Engineer: This site on bacterial L-rhamnose mutarotase mixes charged and polar side chains with small alanines, spread over helices and loops. A nanobody has to cover the nonpolar parts while giving any buried polar group a partner.

The target sequence is: MNRRFGQIIRLKPEGADAYIRYHSAVWKDVLDTIKQCHITNYSIYHKDNILFAYFEYAGNDFEGDMDKMAADPETQKWWAVVKPLMEPIETRNANEFWADMEEIFHLD

The starting nanobody is: QVQLQESGGGLVQAGGSLRLSCAASGNISVISAMGWYRQAPGKEREFVAAITRRGEPSYADSVKGRFTISRDNAKNTVYLQMNSLKPEDTAVYYCASLYRVYWGQGTQVTVSS

Backbone model:
């Protein structure tokens, strides 16, 4: 059974072009780690310097898989180039980078 | 709330060793992988090392073979053993949780030639 996640964050105006360019060719090792952590149907949408991400989780240990992703050195290098281009929203939960969104409707 | 407190920084000659500690307190049940970042003057903060909840370590290329990260879950403490220190290792070292990000205040490491 897949868990569904919606997340939101802002792009810094001066970083938006670079962010989009980076995501036209995400590094292979980063993609491999995402897959190994059982993340599927991962999309990031952009409008007006707002990013919306949707993904599903198909694993059995979400916290453990997120640990594995965060500890991956290639993922850390990737985050070092893309996170500075983004600006967390003010209303995020404490210590979030991307803010989790509430699912208010779902249809299979 | 999670609080992270670094200790163990200081002045050391090149080739020397230091051991950094990071103690976690507060609502530690939300802590996942822990790690160390460093920031030299005028430079961006960079990843140094991480360790998963299960104790699996990983390292930036620049520190592999010289630094060892470990954790003691009973004490909610993460350690960074830094050997064969070089002047380019001089930085403020920050402890952090990685999935849900909490930062420590940092501890200065200065490596003299």
């Amino acid at each position: 059974m897949n868990r569904r996640f919606g997340q939101i964050i802002r792009l810094k105006p001066e970083g938006a072009d670079a962010y989009i360019r980076y995501h036209s060719a995400v590094w292979k090792d980063v993609l491999d780690t995402i897959k190994q952590c059982h993340i599927t149907n991962y999309s990031i949408y952009h409008k007006d310097n707002i990013l919306f991400a949707y993904f599903e989780y198909a694993g059995n240990d979400f916290e453990g898989d997120m640990d594995k992703m965060a500890a991956d050195p290639e993922t850390q290098k990737w985050w070092a180039v893309v996170k500075p281009l983004m600006e967390p929203i003010e209303t995020r939960n404490a210590n979030e980078f991307w803010a989790d969104m509430e699912e208010i409707f779902h249809l299979d | 709330q999670v609080q992270l407190q670094e200790s163990g920084g200081g002045l050391v000659q090149a080739g020397g060793s230091l051991r950094l500690s990071c103690a976690a307190s507060g609502n530690i049940s939300v802590i996942s992988a822990m790690g160390w970042y460093r920031q030299a003057p005028g430079k961006e903060r960079e990843f140094v090392a991480a360790i998963t909840r299960r104790g699996e370590p990983s390292y930036a290329d620049s520190v592999k073979g010289r630094f060892t990260i470990s954790r003691d879950n009973a004490k909610n403490t993460v350690y960074l053993q830094m050997n064969s220190l070089k002047p380019e290792d001089t930085a403020v070292y920050y402890c952090a949780s990685l999935y849900r990000v909490y930062w420590g205040q940092g501890t200065q490491v200065t490596v003299s030639s």

How do they meet?

Analyst: Every structure and outcome here is computed rather than measured, and numbering runs sequentially along each chain, with no antibody scheme. The binder's CDR1 and CDR2 sit against the target helix bearing D67 and A71, while framework Y37 and F47 meet the target's Q76. CDR3 reaches from the target's F62 and M66 to its loop around N95. Each variant is compared with the template, meaning the best design so far.

Engineer: Does the V101→G variant, in CDR3, bind more tightly than the starting template?

Analyst: No, predicted binding is weaker. V101 makes a backbone-to-backbone hydrogen bond with the target's N95, and the variant has no reliable docked position. Glycine could make the same bond, so the cost may come from a floppier loop.

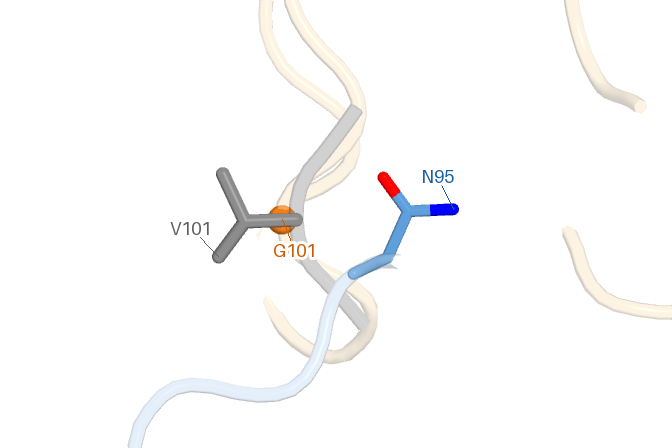
V101→G near the target's N95, with the old side chain gray, the new one orange and target residues blue. Here and below, any dashes link polar atoms that lie close in one sampled model; some don't hold up in repeat predictions, and the text doesn't count them.

Engineer: Will V101→R let the binder engage the target more strongly?

Analyst: No, less strongly, by prediction. No dependable complex emerges to show whether the bond to the target's N95 survives. A long, positive side chain may be awkward near the target's K83.

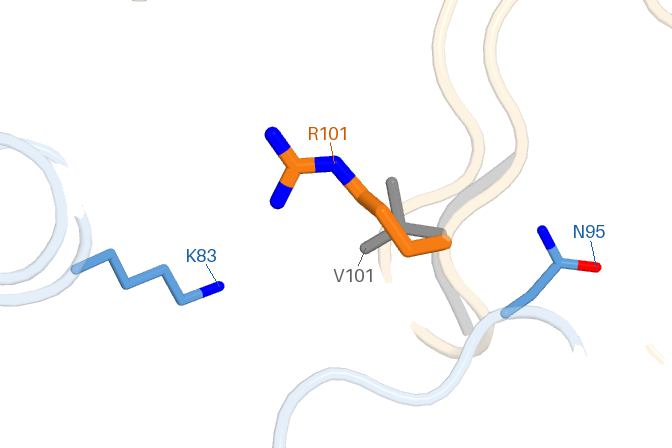
V101→R laid onto the template's pose, with the target's K83 and N95.

Engineer: Is Y99→R, also in CDR3, an improvement over the template?

Analyst: Yes, a large predicted improvement. Tyrosine rests on the target's F62 and M66. Arginine forms a salt bridge with the target's E63 and lies along M66, D67 and A70. It probably suits this acidic helix because its stem supplies packing while its tip supplies charge. The binder's R100 loses its salt bridges to the target's E96 and D100, yet the variant comes out ahead and becomes the template.

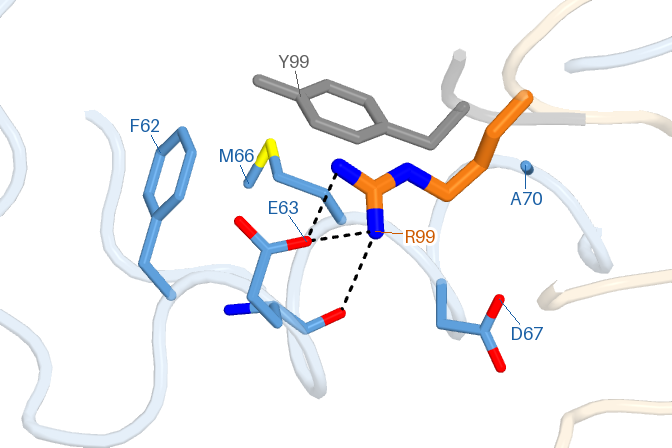
Y99→R with the target's F62, E63, M66, D67 and A70.

Engineer: Suppose someone swaps in L98→H next door. Is that an upgrade?

Analyst: No, a severe predicted downgrade. L98 only grazes the target's A70, Q76 and W79, but with histidine the binder has no convincing placement. Such light contacts hardly explain the loss. Perhaps a polar ring fits this sheltered spot poorly, or leucine supports the shape of CDR3.

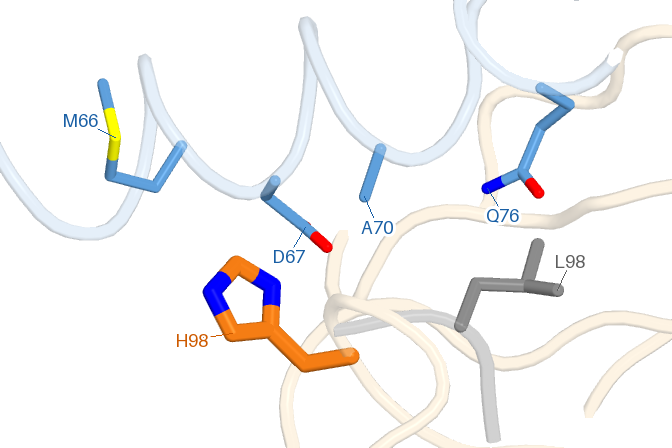
L98→H with the target's M66, D67, A70 and Q76.

Engineer: In CDR1, does A33→H give tighter binding?

Analyst: No, it is predicted to be far weaker. A33 presses against the target's D67 and hydrogen-bonds to it through the backbone. The variant yields no trustworthy complex, which suggests that this close approach leaves too little room for a ring.

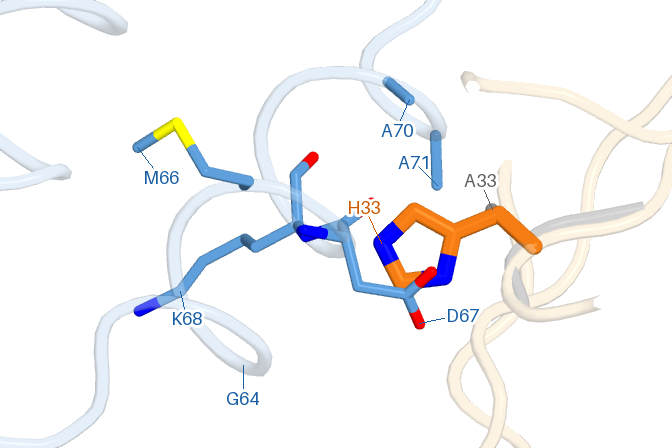
A33→H laid onto the template's pose, with the target helix including D67, A70 and A71.

Engineer: Will A33→K engage the target more strongly?

Analyst: No, far less strongly in the prediction, again without a settled binding position. Lysine could in principle pair with the target's D67, but charge is probably of little use if the side chain cannot fit where alanine sits.

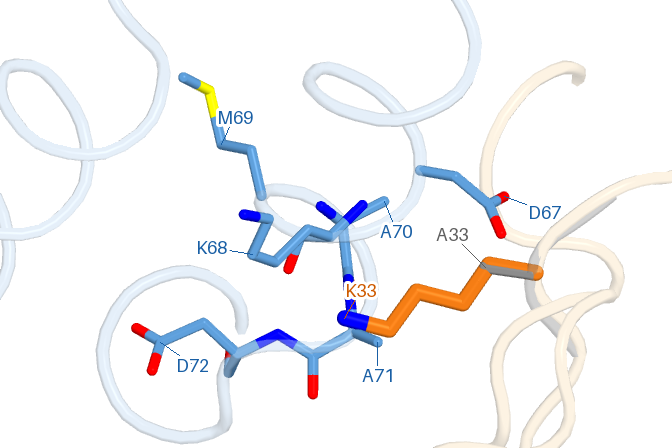
A33→K laid onto the template's pose, with the target's D67 through D72.

Engineer: Are A50→I and R53→D in CDR2, together with R100→F, an improvement?

Analyst: No, a big predicted step backward, with no reliable docking. In the template, A50 touches the target's A71, the R53 backbone bonds to its D67, and R100 rests on its N95. Isoleucine might crowd the helix, or aspartate might repel D67, but no single mutation can be blamed.

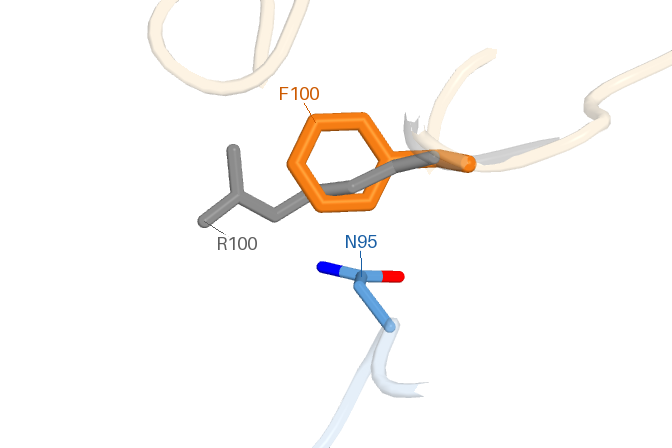
R100→F from this variant, laid onto the template's pose, with the target's N95.

Engineer: Would S32→D, A33→P and R54→K together be an upgrade?

Analyst: No, a predicted downgrade. S32 hydrogen-bonds to the target's D67, whereas aspartate scarcely reaches it and brings a like charge. Proline packs against the target's D67, A70 and A71 but lacks the backbone NH that alanine can donate. K54 keeps the salt bridge R54 makes with the target's D61. The binder's R53 also loses its bond to D67, and R99 its packing there. Poorer pairing around D67 is a plausible cause, though the mutations aren't separated.

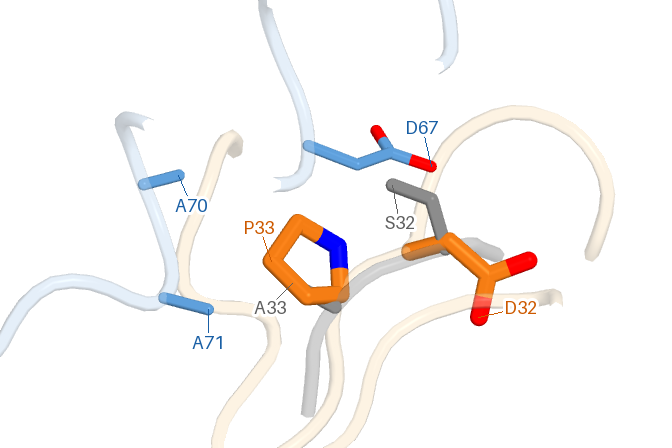
A33→P and S32→D with the target's D67, A70 and A71.

Engineer: Does A33→M bind more tightly than the template?

Analyst: No, computed binding is much weaker. Alanine's snug contact with the target's D67 gives way to an uncertain placement of the whole binder. Methionine is flexible and uncharged, so its sharing the fate of histidine and lysine points to size.

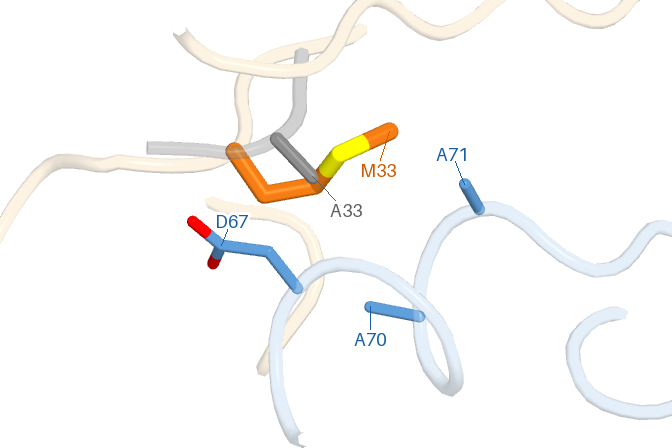
A33→M with the target's D67, A70 and A71.

Engineer: Will I28→T, in CDR1, strengthen engagement?

Analyst: No, it is expected to engage about as strongly. Neither residue keeps steady contact with the target, so the change in polarity probably goes unfelt. The template stays.

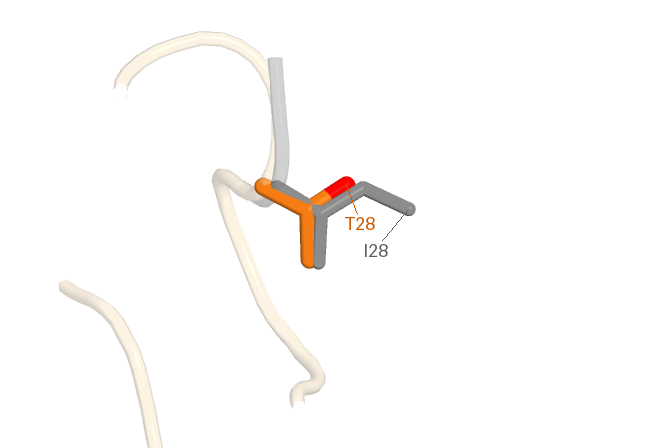
I28→T, with no target residue close enough to be drawn.

Engineer: Is R100→A an improvement?

Analyst: Yes, a predicted improvement. R100 has already lost its starting salt bridges and simply leans on the target's N95, which alanine does too. The binder's Y102 trades a hydrogen bond to N95 for one to the target's A94 backbone, and Y37 gains one to the Q76 backbone. Removing a long, unpaired charge may let the binder settle better. This variant becomes the template.

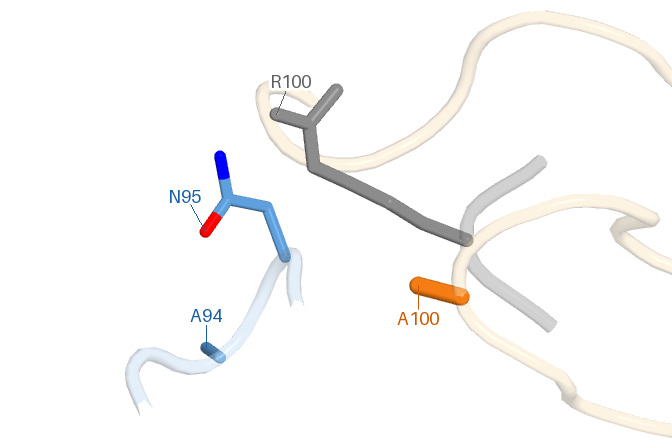
R100→A with the target's A94 and N95.

Engineer: Suppose S32→A, A33→Y and R99→F go in together. An upgrade?

Analyst: No, a steep predicted downgrade, with no credible complex. Alanine lacks the hydroxyl that S32 offers the target's D67, and tyrosine puts bulk at the close-fitting position 33. Phenylalanine cannot make the salt bridges R99 now has with the target's E63 and D67. Any of these could contribute.

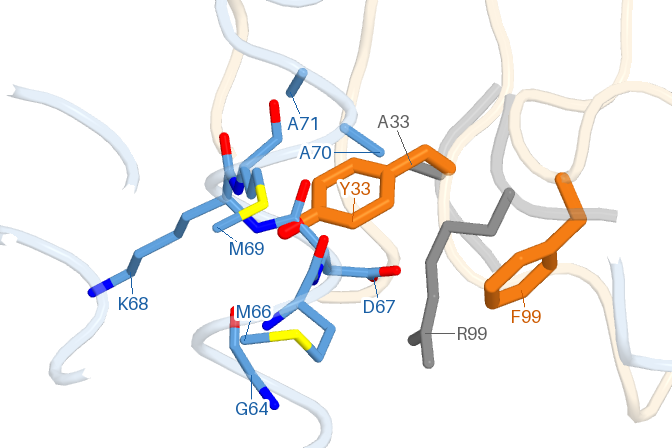
R99→F and A33→Y laid onto the template's pose, with the target helix including M66, D67 and A70.

Engineer: Does T52→K, in CDR2, tighten binding?

Analyst: No, predicted binding is far weaker. T52 packs against the target's D67 and K68, while the lysine variant finds no consistent position. The longer side chain may crowd the helix or bring its charge too near K68.

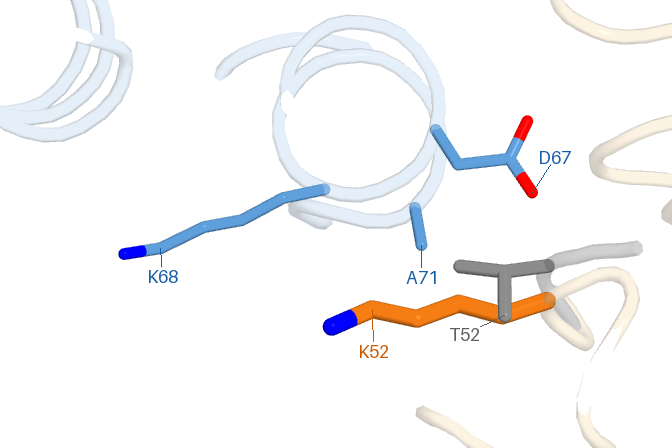
T52→K with the target's D67, K68 and A71.

Engineer: Will N27→H, in CDR1, let it engage more strongly?

Analyst: No, about as strongly, by prediction. Asparagine brushes the target's A94 and histidine packs against it, while the binder's V101 gains contact with the target's K83. These additions seem too modest to matter, and the template is unchanged.

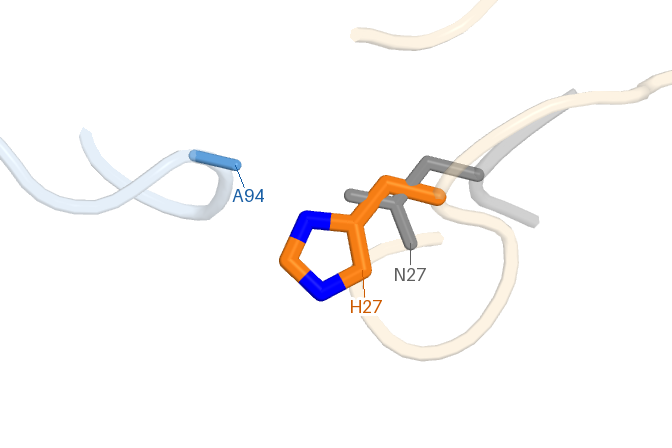
N27→H with the target's A94.

Engineer: Is nearby V30→T an improvement?

Analyst: No, it is predicted to be on par. Threonine has nearly valine's shape and covers the same target residues, A94 and N95. The binder's V101 picks up packing on the target's K83 while R99 loses its packing on D67. Valine stays.

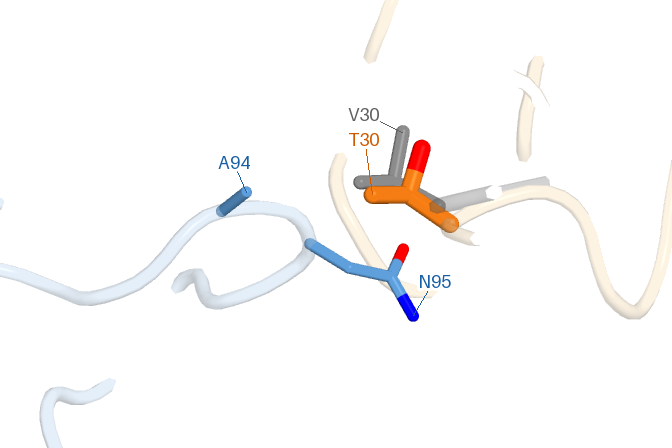
V30→T with the target's A94 and N95.

Engineer: Would Y102→A, at the end of CDR3, be an upgrade?

Analyst: No, a predicted downgrade. Tyrosine hydrogen-bonds to the target's A94 backbone, whereas alanine makes no lasting contact. The binder's Y37 also loses its bond to the target's Q76 backbone, so tyrosine's reach may help seat the wider interface.

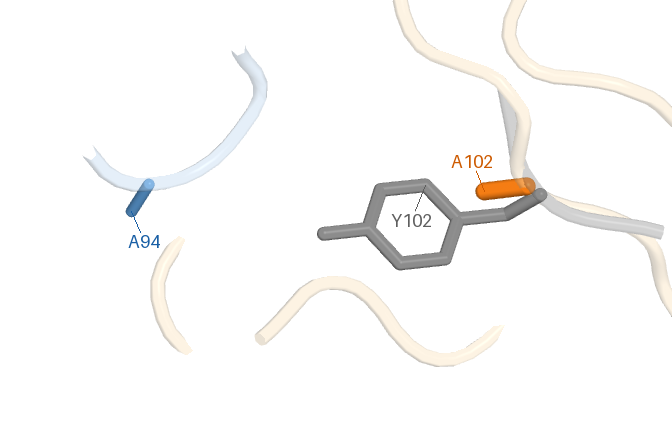
Y102→A with the target's A94.

Engineer: Does the variant combining I31→M, Y59→F and V101→S bind more tightly?

Analyst: Yes, it is predicted to bind more tightly. Position 31 in CDR1 has no steady target contact before or after, and position 59 in CDR2 still only skims the target's P73. V101 by now merely grazes the target's K83, whereas serine hydrogen-bonds to it and packs against F97. The binder's S32 gains a bond to the target's N95, A33 gains packing on A70, and the L98 backbone bonds to K83, though R99 loses packing on D67. A small hydroxyl plausibly suits the lysine, but serine's share isn't isolated. All three mutations enter the template.

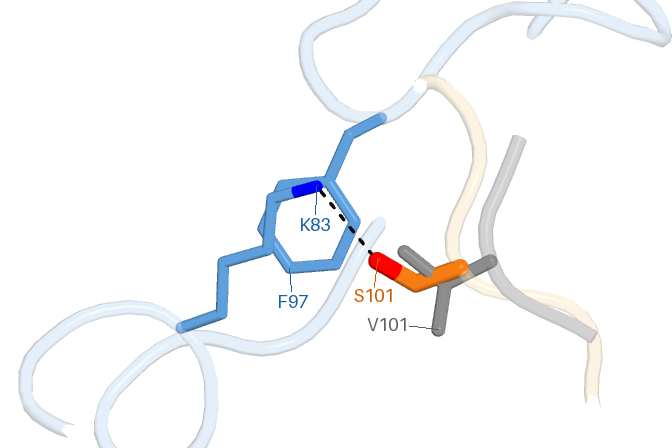
V101→S from this variant, with the target's K83 and F97.

Engineer: Will S29→T, V30→A and S58→R together engage the target more strongly?

Analyst: No, about as strongly in the prediction. Position 29 stays in faint contact with the target's A94 and N95, and alanine at 30 keeps A94 but lets go of N95. In CDR2, arginine gives up serine's hydrogen bond to the target's A71 backbone and packs on A71 and P73. The binder's L98 gains packing on the target's A70 and a backbone bond to Q76. Gains and losses may cancel, and the template stays.

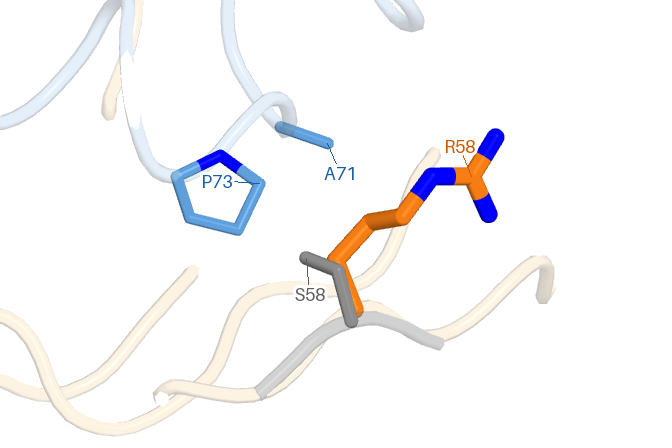
S58→R from this variant, with the target's A71 and P73.

Engineer: Which design is best overall?

Analyst: The one carrying I31→M, Y59→F, Y99→R, R100→A and V101→S. It is predicted to bind far better than the start, with a confidently modelled interface.

Its sequence is: QVQLQESGGGLVQAGGSLRLSCAASGNISVMSAMGWYRQAPGKEREFVAAITRRGEPSFADSVKGRFTISRDNAKNTVYLQMNSLKPEDTAVYYCASLRASYWGQGTQVTVSS

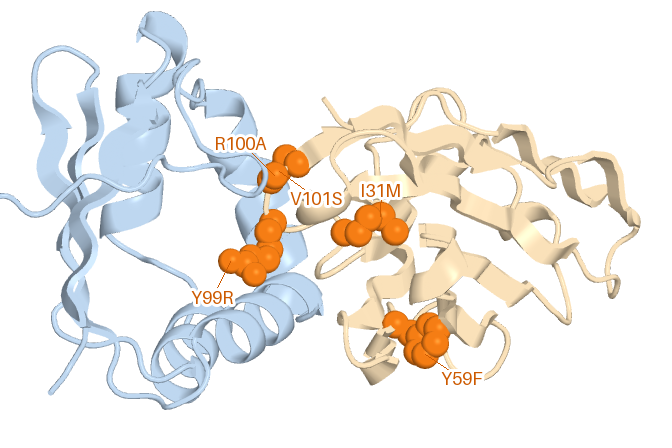
The final complex, with the target pale blue, the binder pale orange and side chains that differ from the start as orange spheres.

Engineer: So what does this target want from a binder?

Analyst: The predictions favor a close fit to its acidic helix. That means arginine at binder position 99 to pair with the target's E63, and compact S32, A33 and T52 around its D67, with backbone bonds from positions 33 and 53. Leucine is preferred to histidine at 98. Toward the target's loop, they favor alanine over arginine at 100 and tyrosine at 102 to reach the A94 backbone. Serine at 101 pairs with the target's K83, though its support comes from a combined variant.

The binder's Y37 and F47 against the target's Q76, and R54 against its D61, complete the modelled interface, while positions 27, 28 and 30 tolerate the changes tried. The predictions argue against bulk at 33, lysine at 52, glycine or arginine at 101 and, more tentatively, acidic side chains facing the target's D67.